Side-chain replacements in an antibody against a Francisella LysR regulator

The target is a LysR-family transcriptional regulator from Francisella, and the sequence used may be just one of its domains. The site is a mostly helical surface with adjoining loop residues, and the binder is an antibody Fv. All structures and changes in binding described here are computed, and none is measured in the laboratory.

Target sequence: MSQTFEKVVDKNVIEGTRYFISLVDLGSYTAVKNYYSVEISTVRNKLELLESYLGVKLTTPSRNKIDITDDGKKYYLSCNKARLYSQCLY

Starting antibody: VH: EVQLVESGGGLVKPGGSLRLSCAASGFNLSLYNTHWVRQAPGKGLEWVSSIIVLLDTSYYADSVKGRFTISRDNSGNSLFLQMNSLRVEDTAVYYCARPGITEQNNQAGVGFDNWGQGTLVTVSS VL: QSVLTQTPSASGTPGQRVTISCSGSRSNIGDGDVYWFQQFPGAAPQLLIYRSNIRLSGVPARFSGSKSDTSASLAISGLRSEDEAHYYCAAWDFSKRSLVFGGGTKVTVL

Predicted structure:
Amino acid sequence: MSQTFEKVVDKNVIEGTRYFISLVDLGSYTAVKNYYSVEISTVRNKLELLESYLGVKLTTPSRNKIDITDDGKKYYLSCNKARLYSQCLY
Amino acid sequence: EVQLVESGGGLVKPGGSLRLSCAASGFNLSLYNTHWVRQAPGKGLEWVSSIIVLLDTSYYADSVKGRFTISRDNSGNSLFLQMNSLRVEDTAVYYCARPGITEQNNQAGVGFDNWGQGTLVTVSS
Amino acid sequence: QSVLTQTPSASGTPGQRVTISCSGSRSNIGDGDVYWFQQFPGAAPQLLIYRSNIRLSGVPARFSGSKSDTSASLAISGLRSEDEAHYYCAAWDFSKRSLVFGGGTKVTVL
């Protein structure tokens, strides 16, 4: 039984996770950029912050294609299976 | 507020063992990567061990592999470092640390601003 | 041996600028964030800079950080006697999956 528990998931981690899931689903930075109407640099920045937070790389740099790391596949599957962002972000 | 409090340090003879504890409050320890860092007297900071939550794996500095074990008790919200086969060169102040997200002027980043105050381990005859 | 290579010492008179270098690799400084810590004698380290160039709240503006390629730098402009301390760079190494540190720089105020 939890006492007063304020789970404050940082908005940047939530947003970075959404960008990462969409990057895997849509297959390119350009598709994610267009879907969210943001700059590619914004997407990259949020993914880098997410990677720093998790302590693992989720993607590797790749020309015109997304190369998802083994850690990235694990994180993606964790988020999709739970269907609850709060669970995969903890 | 996030707090980390180390305990369990003390004087021990070479070959002995100690178990360090880090009591966490203000956050759920099981959801964050956590680290032990040490500093020998008059020396620099040295990373010791980490738990990487996403990988469900612990990593160790070469100098402590096979002798130290990092673990946690989620029900007690505590991080531990079991130190066996202690050597004189393990003499240090041991800190636990938890990175988190810090934001300043709309620029967010991972901050290593949550450290305990440390617990001293002295290994000597 | 520290994983990151730091300038071992630096000195200046009050008002001068002191620069501390920190050299690493792609898997730490190149790919990730650089941290700078200040440590006074007998005290725990205190975070000054995170994400390579962002000052933690309360850190004076005379401290600035930068990063280029696999190297990082901490500058102290307008040096003051209270800046006499040890300074450590650190970064997360994505390959080693560990927090790596420099050997520290002793800043002396003459």

Residues are numbered sequentially along each chain, without an antibody numbering scheme. Initially, heavy-chain Leu54 and Leu55 in CDR-H2 lie against target Leu54, Val56 and Tyr75, while Ile101 and Val110 in CDR-H3 meet target Tyr53. Light-chain CDR-L3 covers the target loop from Gly55 to Lys57. Each step is compared with the parent sequence, the best design up to that point.

The first step, heavy-chain A108W with light-chain F94M, is predicted to weaken binding greatly. In the parent, Ala108 grazes target Asn12 and Leu49, and Phe94 rests on target Glu51 and the loop. The variant has no reliable pose, so crowding by tryptophan and loss of the phenyl ring are both only possible causes.

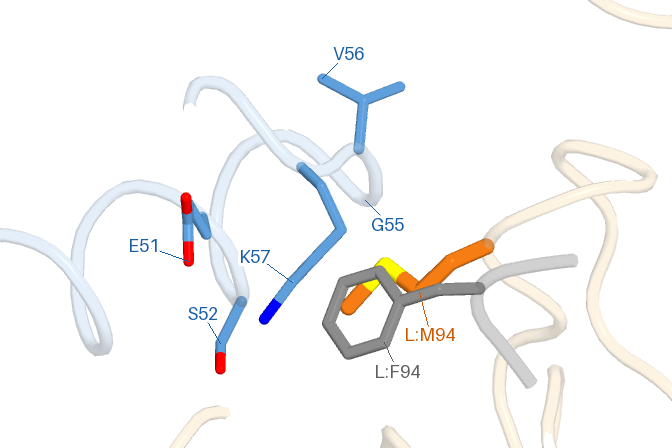
Light-chain F94M beside target Glu51 and Gly55 to Lys57, with the old side chain gray, the new one orange and target residues blue. The close-ups each come from a single predicted structure, whose polar contacts are dashed; the text follows the consensus of the predictions, so the two can differ.

Heavy-chain L54V/A108P is expected to help. Val54 keeps the leucine's contacts with target Leu54 and Tyr75 and adds Val56, while Pro108 settles against target Asn12 and Leu49. Both compact, nonpolar side chains may improve the fit, and the pair enters the parent sequence.

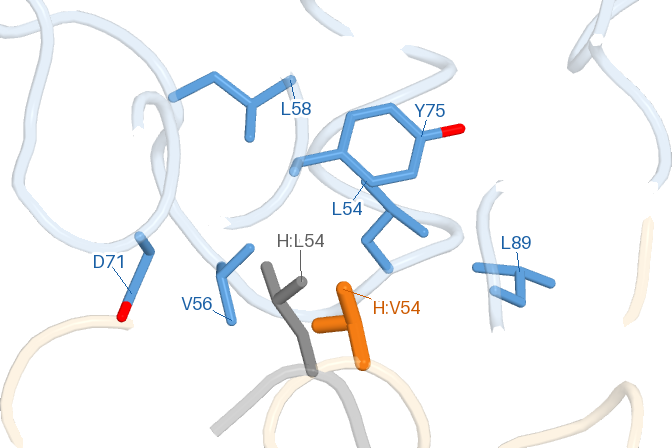
Heavy-chain L54V near target Leu54, Val56 and Tyr75.

Combining heavy-chain N33P with light-chain F94Y is expected to hurt. Asn33 in CDR-H1 gives up hydrogen bonds to the backbone of target Tyr53 and Leu54, and proline, which cannot donate any, simply leans on Tyr53. Tyr94 holds the target loop but loses Glu51. Heavy-chain Val54 also leaves target Leu54 and Val56, and new CDR-H2 contacts with target Ser78 and Tyr75 apparently do not compensate.

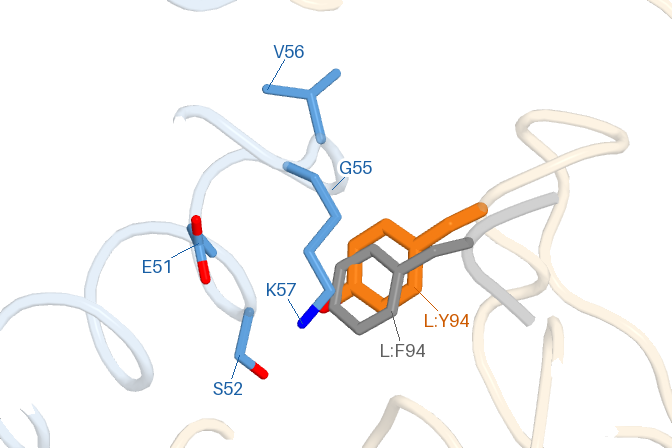
Light-chain F94Y beside target Glu51, Gly55, Val56 and Lys57.

For heavy-chain N33G with light-chain D33E, the prediction is much weaker binding. Glycine removes the hydrogen-bonding amide and may loosen CDR-H1, while glutamate lengthens a CDR-L1 side chain that only brushes target Ser52. No dependable complex emerges to distinguish these effects.

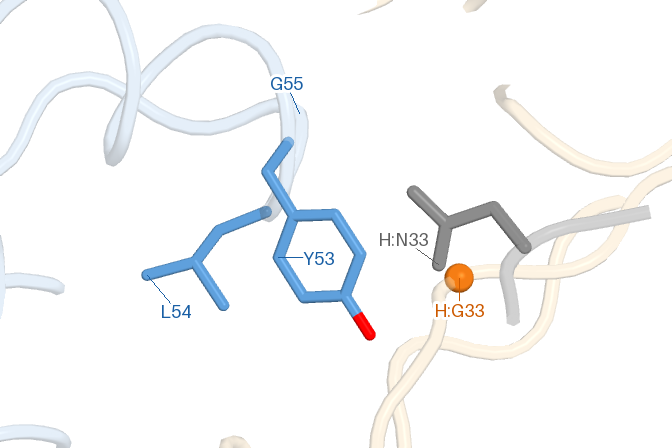
Heavy-chain N33G beside target Tyr53, Leu54 and Gly55.

Heavy-chain L31A/V54I/L55E is expected to hurt badly. Leu31 in the parent touches target Lys7 and bonds to Tyr53 through a backbone group, Val54 occupies the nonpolar patch, and Leu55 lies on target Val56 and Asp71. Glutamate beside that aspartate could be repelled, although the pose is too uncertain to single out one replacement.

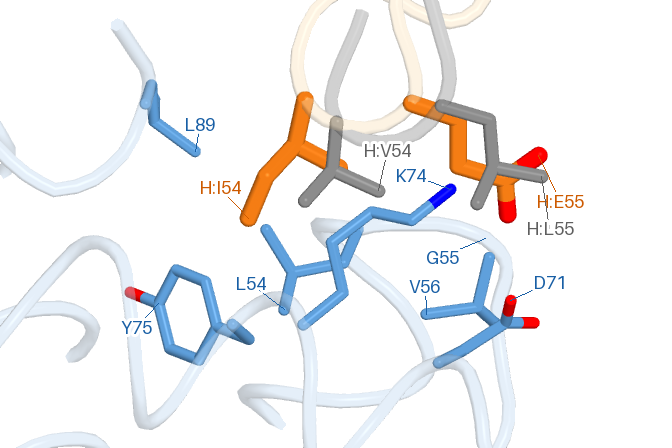
Heavy-chain V54I/L55E, laid onto the earlier pose, near target Leu54, Val56, Asp71 and Tyr75.

A large predicted loss of binding follows heavy-chain F27W with light-chain W92S. Phe27 scarcely reaches target Phe5, whereas Trp92 covers target Gly55 and hydrogen-bonds to its backbone. Losing that cover or enlarging residue 27 may be responsible, but the variant cannot be placed with confidence.

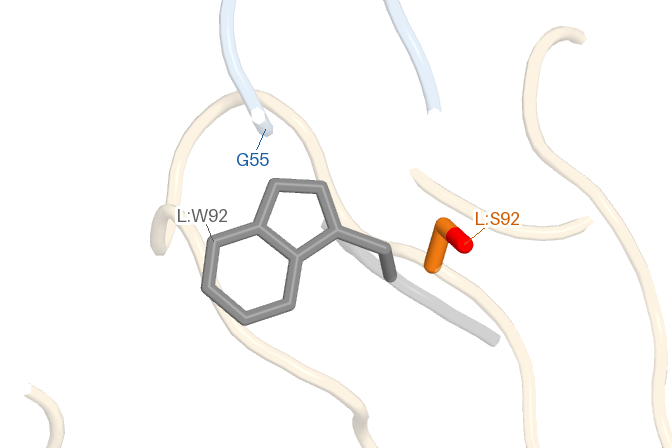
Light-chain W92S, laid onto the earlier pose, beside target Gly55.

Heavy-chain N33P/V54L with light-chain W92N is predicted to strengthen binding. The antibody shifts, and Pro33 now rests on both target Tyr53 and Leu54. The restored heavy-chain Leu54 contacts target Tyr75 and makes a backbone hydrogen bond with Ser78, while Asn92 only skims target Ser52 and Gly55. Heavy-chain Ile52, Leu55 and Tyr59 gain target Leu54, Tyr75 and Val56, respectively. This nonpolar packing plausibly outweighs the hydrogen bonds lost from Asn33 and Trp92, and all three replacements are carried forward.

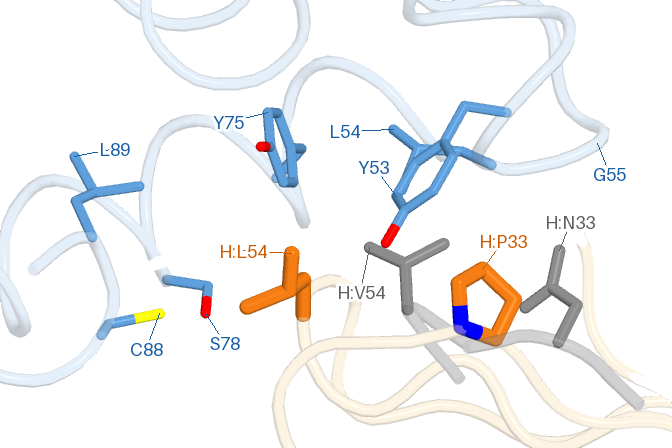
Heavy-chain N33P/V54L near target Tyr53, Leu54, Tyr75 and Ser78.

Heavy-chain L55G/P99Y is predicted to weaken binding severely and yields no trustworthy pose. Leu55 spans target Val56, Asp71, Lys74 and Tyr75, a surface glycine cannot fill. Pro99 in CDR-H3 sits against target Tyr53, where a tyrosine may be too bulky.

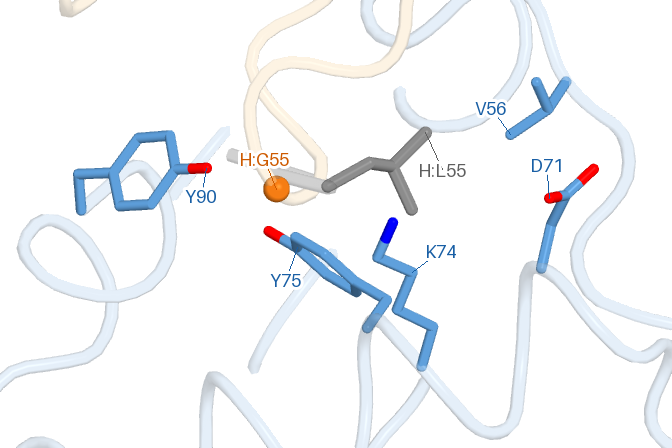
Heavy-chain L55G near target Val56, Asp71, Lys74 and Tyr75.

Pairing heavy-chain Y32P with light-chain R97K is expected to hurt considerably. Proline largely loses the packing of Tyr32 on target Tyr53. Lysine preserves the salt bridge to target Asp71 but not the arginine's contact with Val56. As the antibody moves, heavy-chain Leu31, Tyr59 and Ile101 also lose contacts, so retaining the charge pair seems insufficient here.

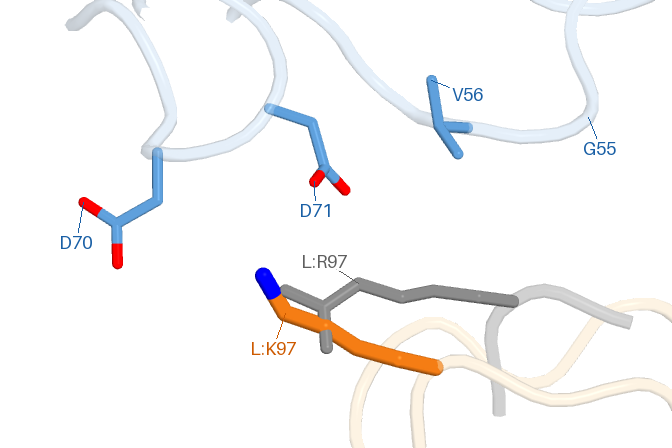
Light-chain R97K beside target Val56 and Asp71.

With heavy-chain L54D/L55D, predicted binding falls sharply and no convincing pose remains. The two leucines lie on target Tyr75 and its neighbors. Aspartates would offer less nonpolar surface, be costly to strip of water and bring negative charge near target Asp71.

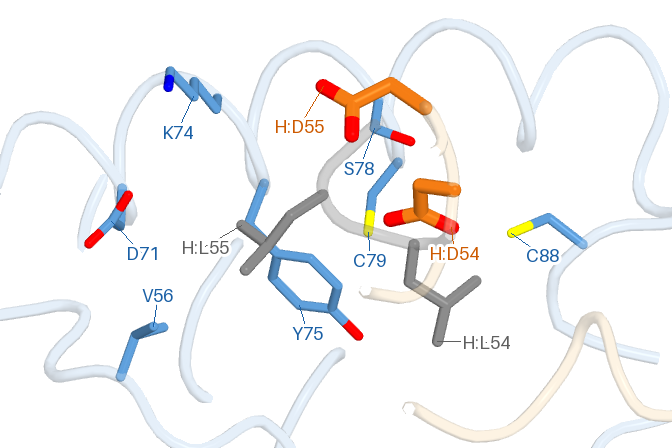
Heavy-chain L54D/L55D, laid onto the earlier pose, near target Val56, Asp71, Tyr75 and Ser78.

Heavy-chain Y32R/L54Y is predicted to weaken binding. Tyr54 retains the leucine's contacts with target Tyr75 and Ser78, but Arg32 hardly meets target Tyr53. As with proline at position 32, heavy-chain Leu31 loses its bond to target Tyr53 and Tyr59 leaves target Val56. This suggests, without isolating it, a supporting role for the ring of Tyr32.

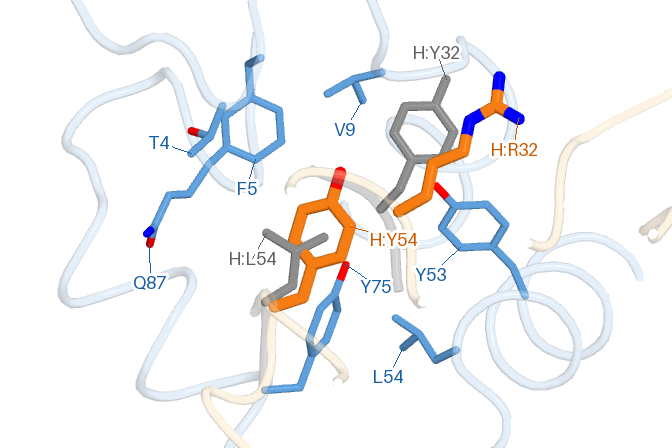
Heavy-chain Y32R/L54Y near target Val9, Tyr53, Leu54 and Tyr75.

Heavy-chain V110Y with light-chain N92S is expected to hurt greatly. Tyr110 keeps the valine's contacts with target Ser52 and Tyr53, reaches Val13 and Leu49, and hydrogen-bonds to Asp10. However, the pose shifts: heavy-chain Pro99 and Ile101 come off target Tyr53, Ile101 also leaves Leu49, and Ser92 has no stable contact. The larger ring may be gaining its contacts by displacing its neighbors.

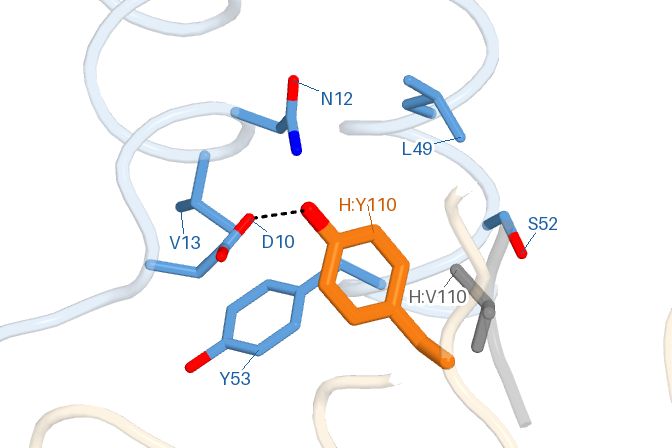
Heavy-chain V110Y among target Asp10, Val13, Leu49, Ser52 and Tyr53.

Weaker binding is predicted for heavy-chain N28T with light-chain D33N. Threonine loses the contact of Asn28 with target Glu6. Light-chain Asn33 still hydrogen-bonds to target Ser52, though without the aspartate's charge the bond may be poorer.

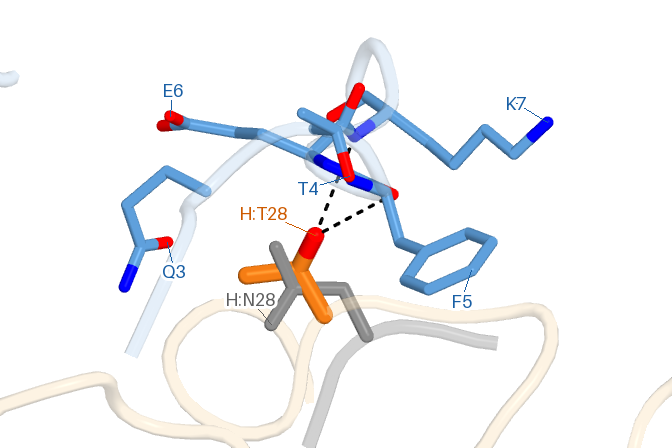
Heavy-chain N28T near target Phe5, Glu6 and Lys7.

Heavy-chain N28V/L54M is expected to make little difference, and the parent sequence stays. Methionine, also nonpolar, reproduces the leucine's contacts with target Tyr75 and Ser78, although heavy-chain Tyr59 loses target Val56. Valine also gives up target Glu6, so that contact alone probably does not explain the preceding result.

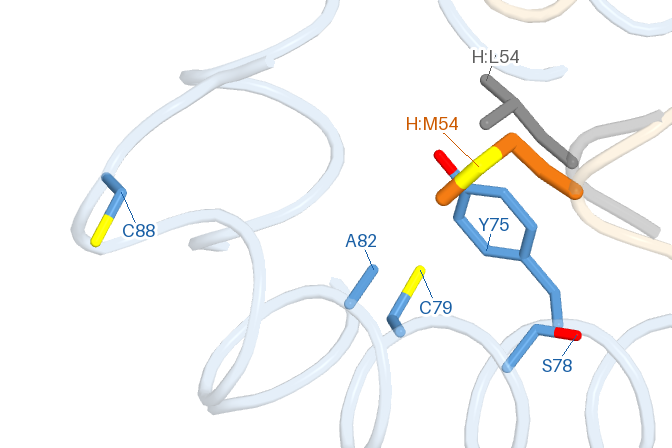
Heavy-chain L54M near target Tyr75 and Ser78.

Heavy-chain G111I with light-chain F94Y is expected to help. Neither glycine nor isoleucine at 111 steadily touches the target, and Tyr94 covers the same loop residues as phenylalanine. Elsewhere, heavy-chain Glu103 gains a salt bridge to target Lys11 and a hydrogen bond to Asn12, while Leu31 and Tyr32 lose their interactions with target Tyr53 and Pro108 leaves target Leu49. Isoleucine may reshape CDR-H3, but neither replacement is tested alone. Both join the parent sequence.

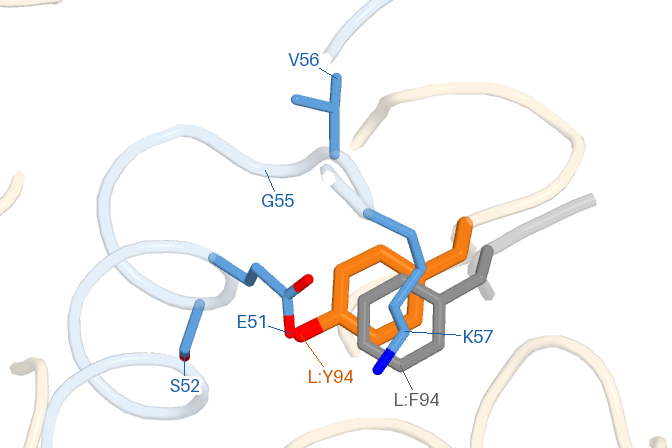
Light-chain F94Y alongside target Gly55, Val56 and Lys57.

Heavy-chain I101V/D113G is predicted to weaken binding drastically, leaving the pose unresolved. Ile101 sits among target Val8, Val9, Asn12, Leu49 and Tyr53, which valine may fill less well. Asp113 has no persistent target contact, but glycine there could destabilize the base of CDR-H3.

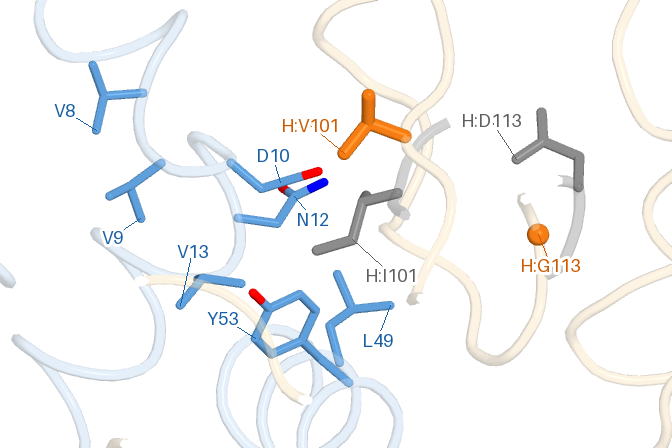
Heavy-chain I101V/D113G with target Val8, Val9, Asn12, Leu49 and Tyr53.

Heavy-chain L31N/I101V/T102V leaves predicted binding essentially unchanged and is not adopted. Val101 contacts target Asp10 and Tyr53, and residue 102 stays clear of the target. Where Leu31 only grazes target Gln87, Asn31 meets Val9 and makes a backbone hydrogen bond with Tyr53. Heavy-chain Tyr32, Pro33 and Pro108 regain packing, while Glu103 loses target Asn12. Valine is therefore tolerated in this setting, which suggests that D113G contributes to the preceding loss or that these gains compensate.

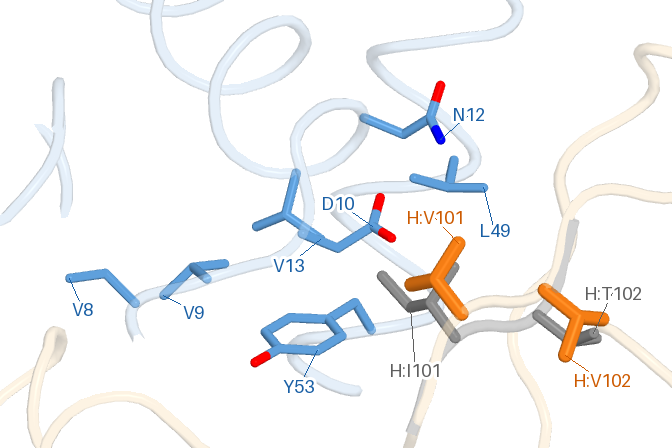
Heavy-chain I101V/T102V with target Val9, Asp10, Leu49 and Tyr53.

The best design overall carries heavy-chain N33P/A108P/G111I and light-chain W92N/F94Y. It is predicted to bind far better than the starting antibody, with moderate confidence in the modelled interface.

Final antibody: VH: EVQLVESGGGLVKPGGSLRLSCAASGFNLSLYPTHWVRQAPGKGLEWVSSIIVLLDTSYYADSVKGRFTISRDNSGNSLFLQMNSLRVEDTAVYYCARPGITEQNNQPGVIFDNWGQGTLVTVSS VL: QSVLTQTPSASGTPGQRVTISCSGSRSNIGDGDVYWFQQFPGAAPQLLIYRSNIRLSGVPARFSGSKSDTSASLAISGLRSEDEAHYYCAANDYSKRSLVFGGGTKVTVL

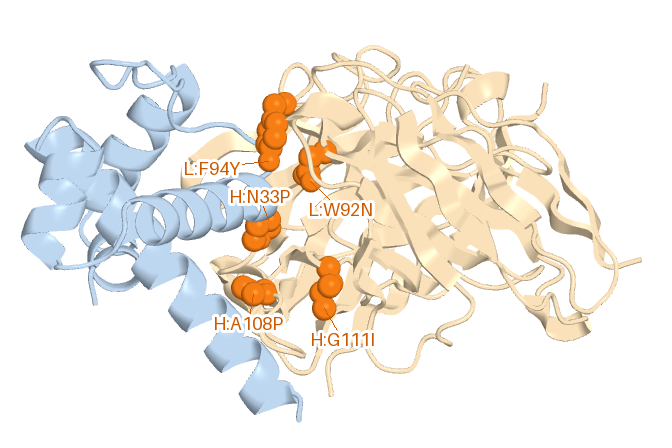
The final complex, with the target pale blue, the antibody pale orange and side chains that differ from the start as orange spheres.

The predictions favor compact nonpolar side chains around target Tyr53, supplied by heavy-chain Pro33, Pro99, Ile101 and Val110. The patch of target Leu54, Val56 and Tyr75 suits aliphatic residues at heavy-chain 52, 54 and 55, with some latitude at 54, and the target loop suits an aromatic ring at light-chain 94. Around these, the model pairs heavy-chain Asp56, Arg98 and Glu103 with target Lys81, Glu6 and Lys11, respectively, and light-chain Arg97 with target Asp71. Heavy-chain Tyr32 hydrogen-bonds to target Glu6 and Asp10, and light-chain Asp33 and Asn92 to target Ser52. Although every replacement is judged in combination, the predictions disfavor acidic residues at heavy-chain 54 and 55, large rings at 99, 108 and 110, glycine at 33, 55 and 113, and removal of the ring at 32.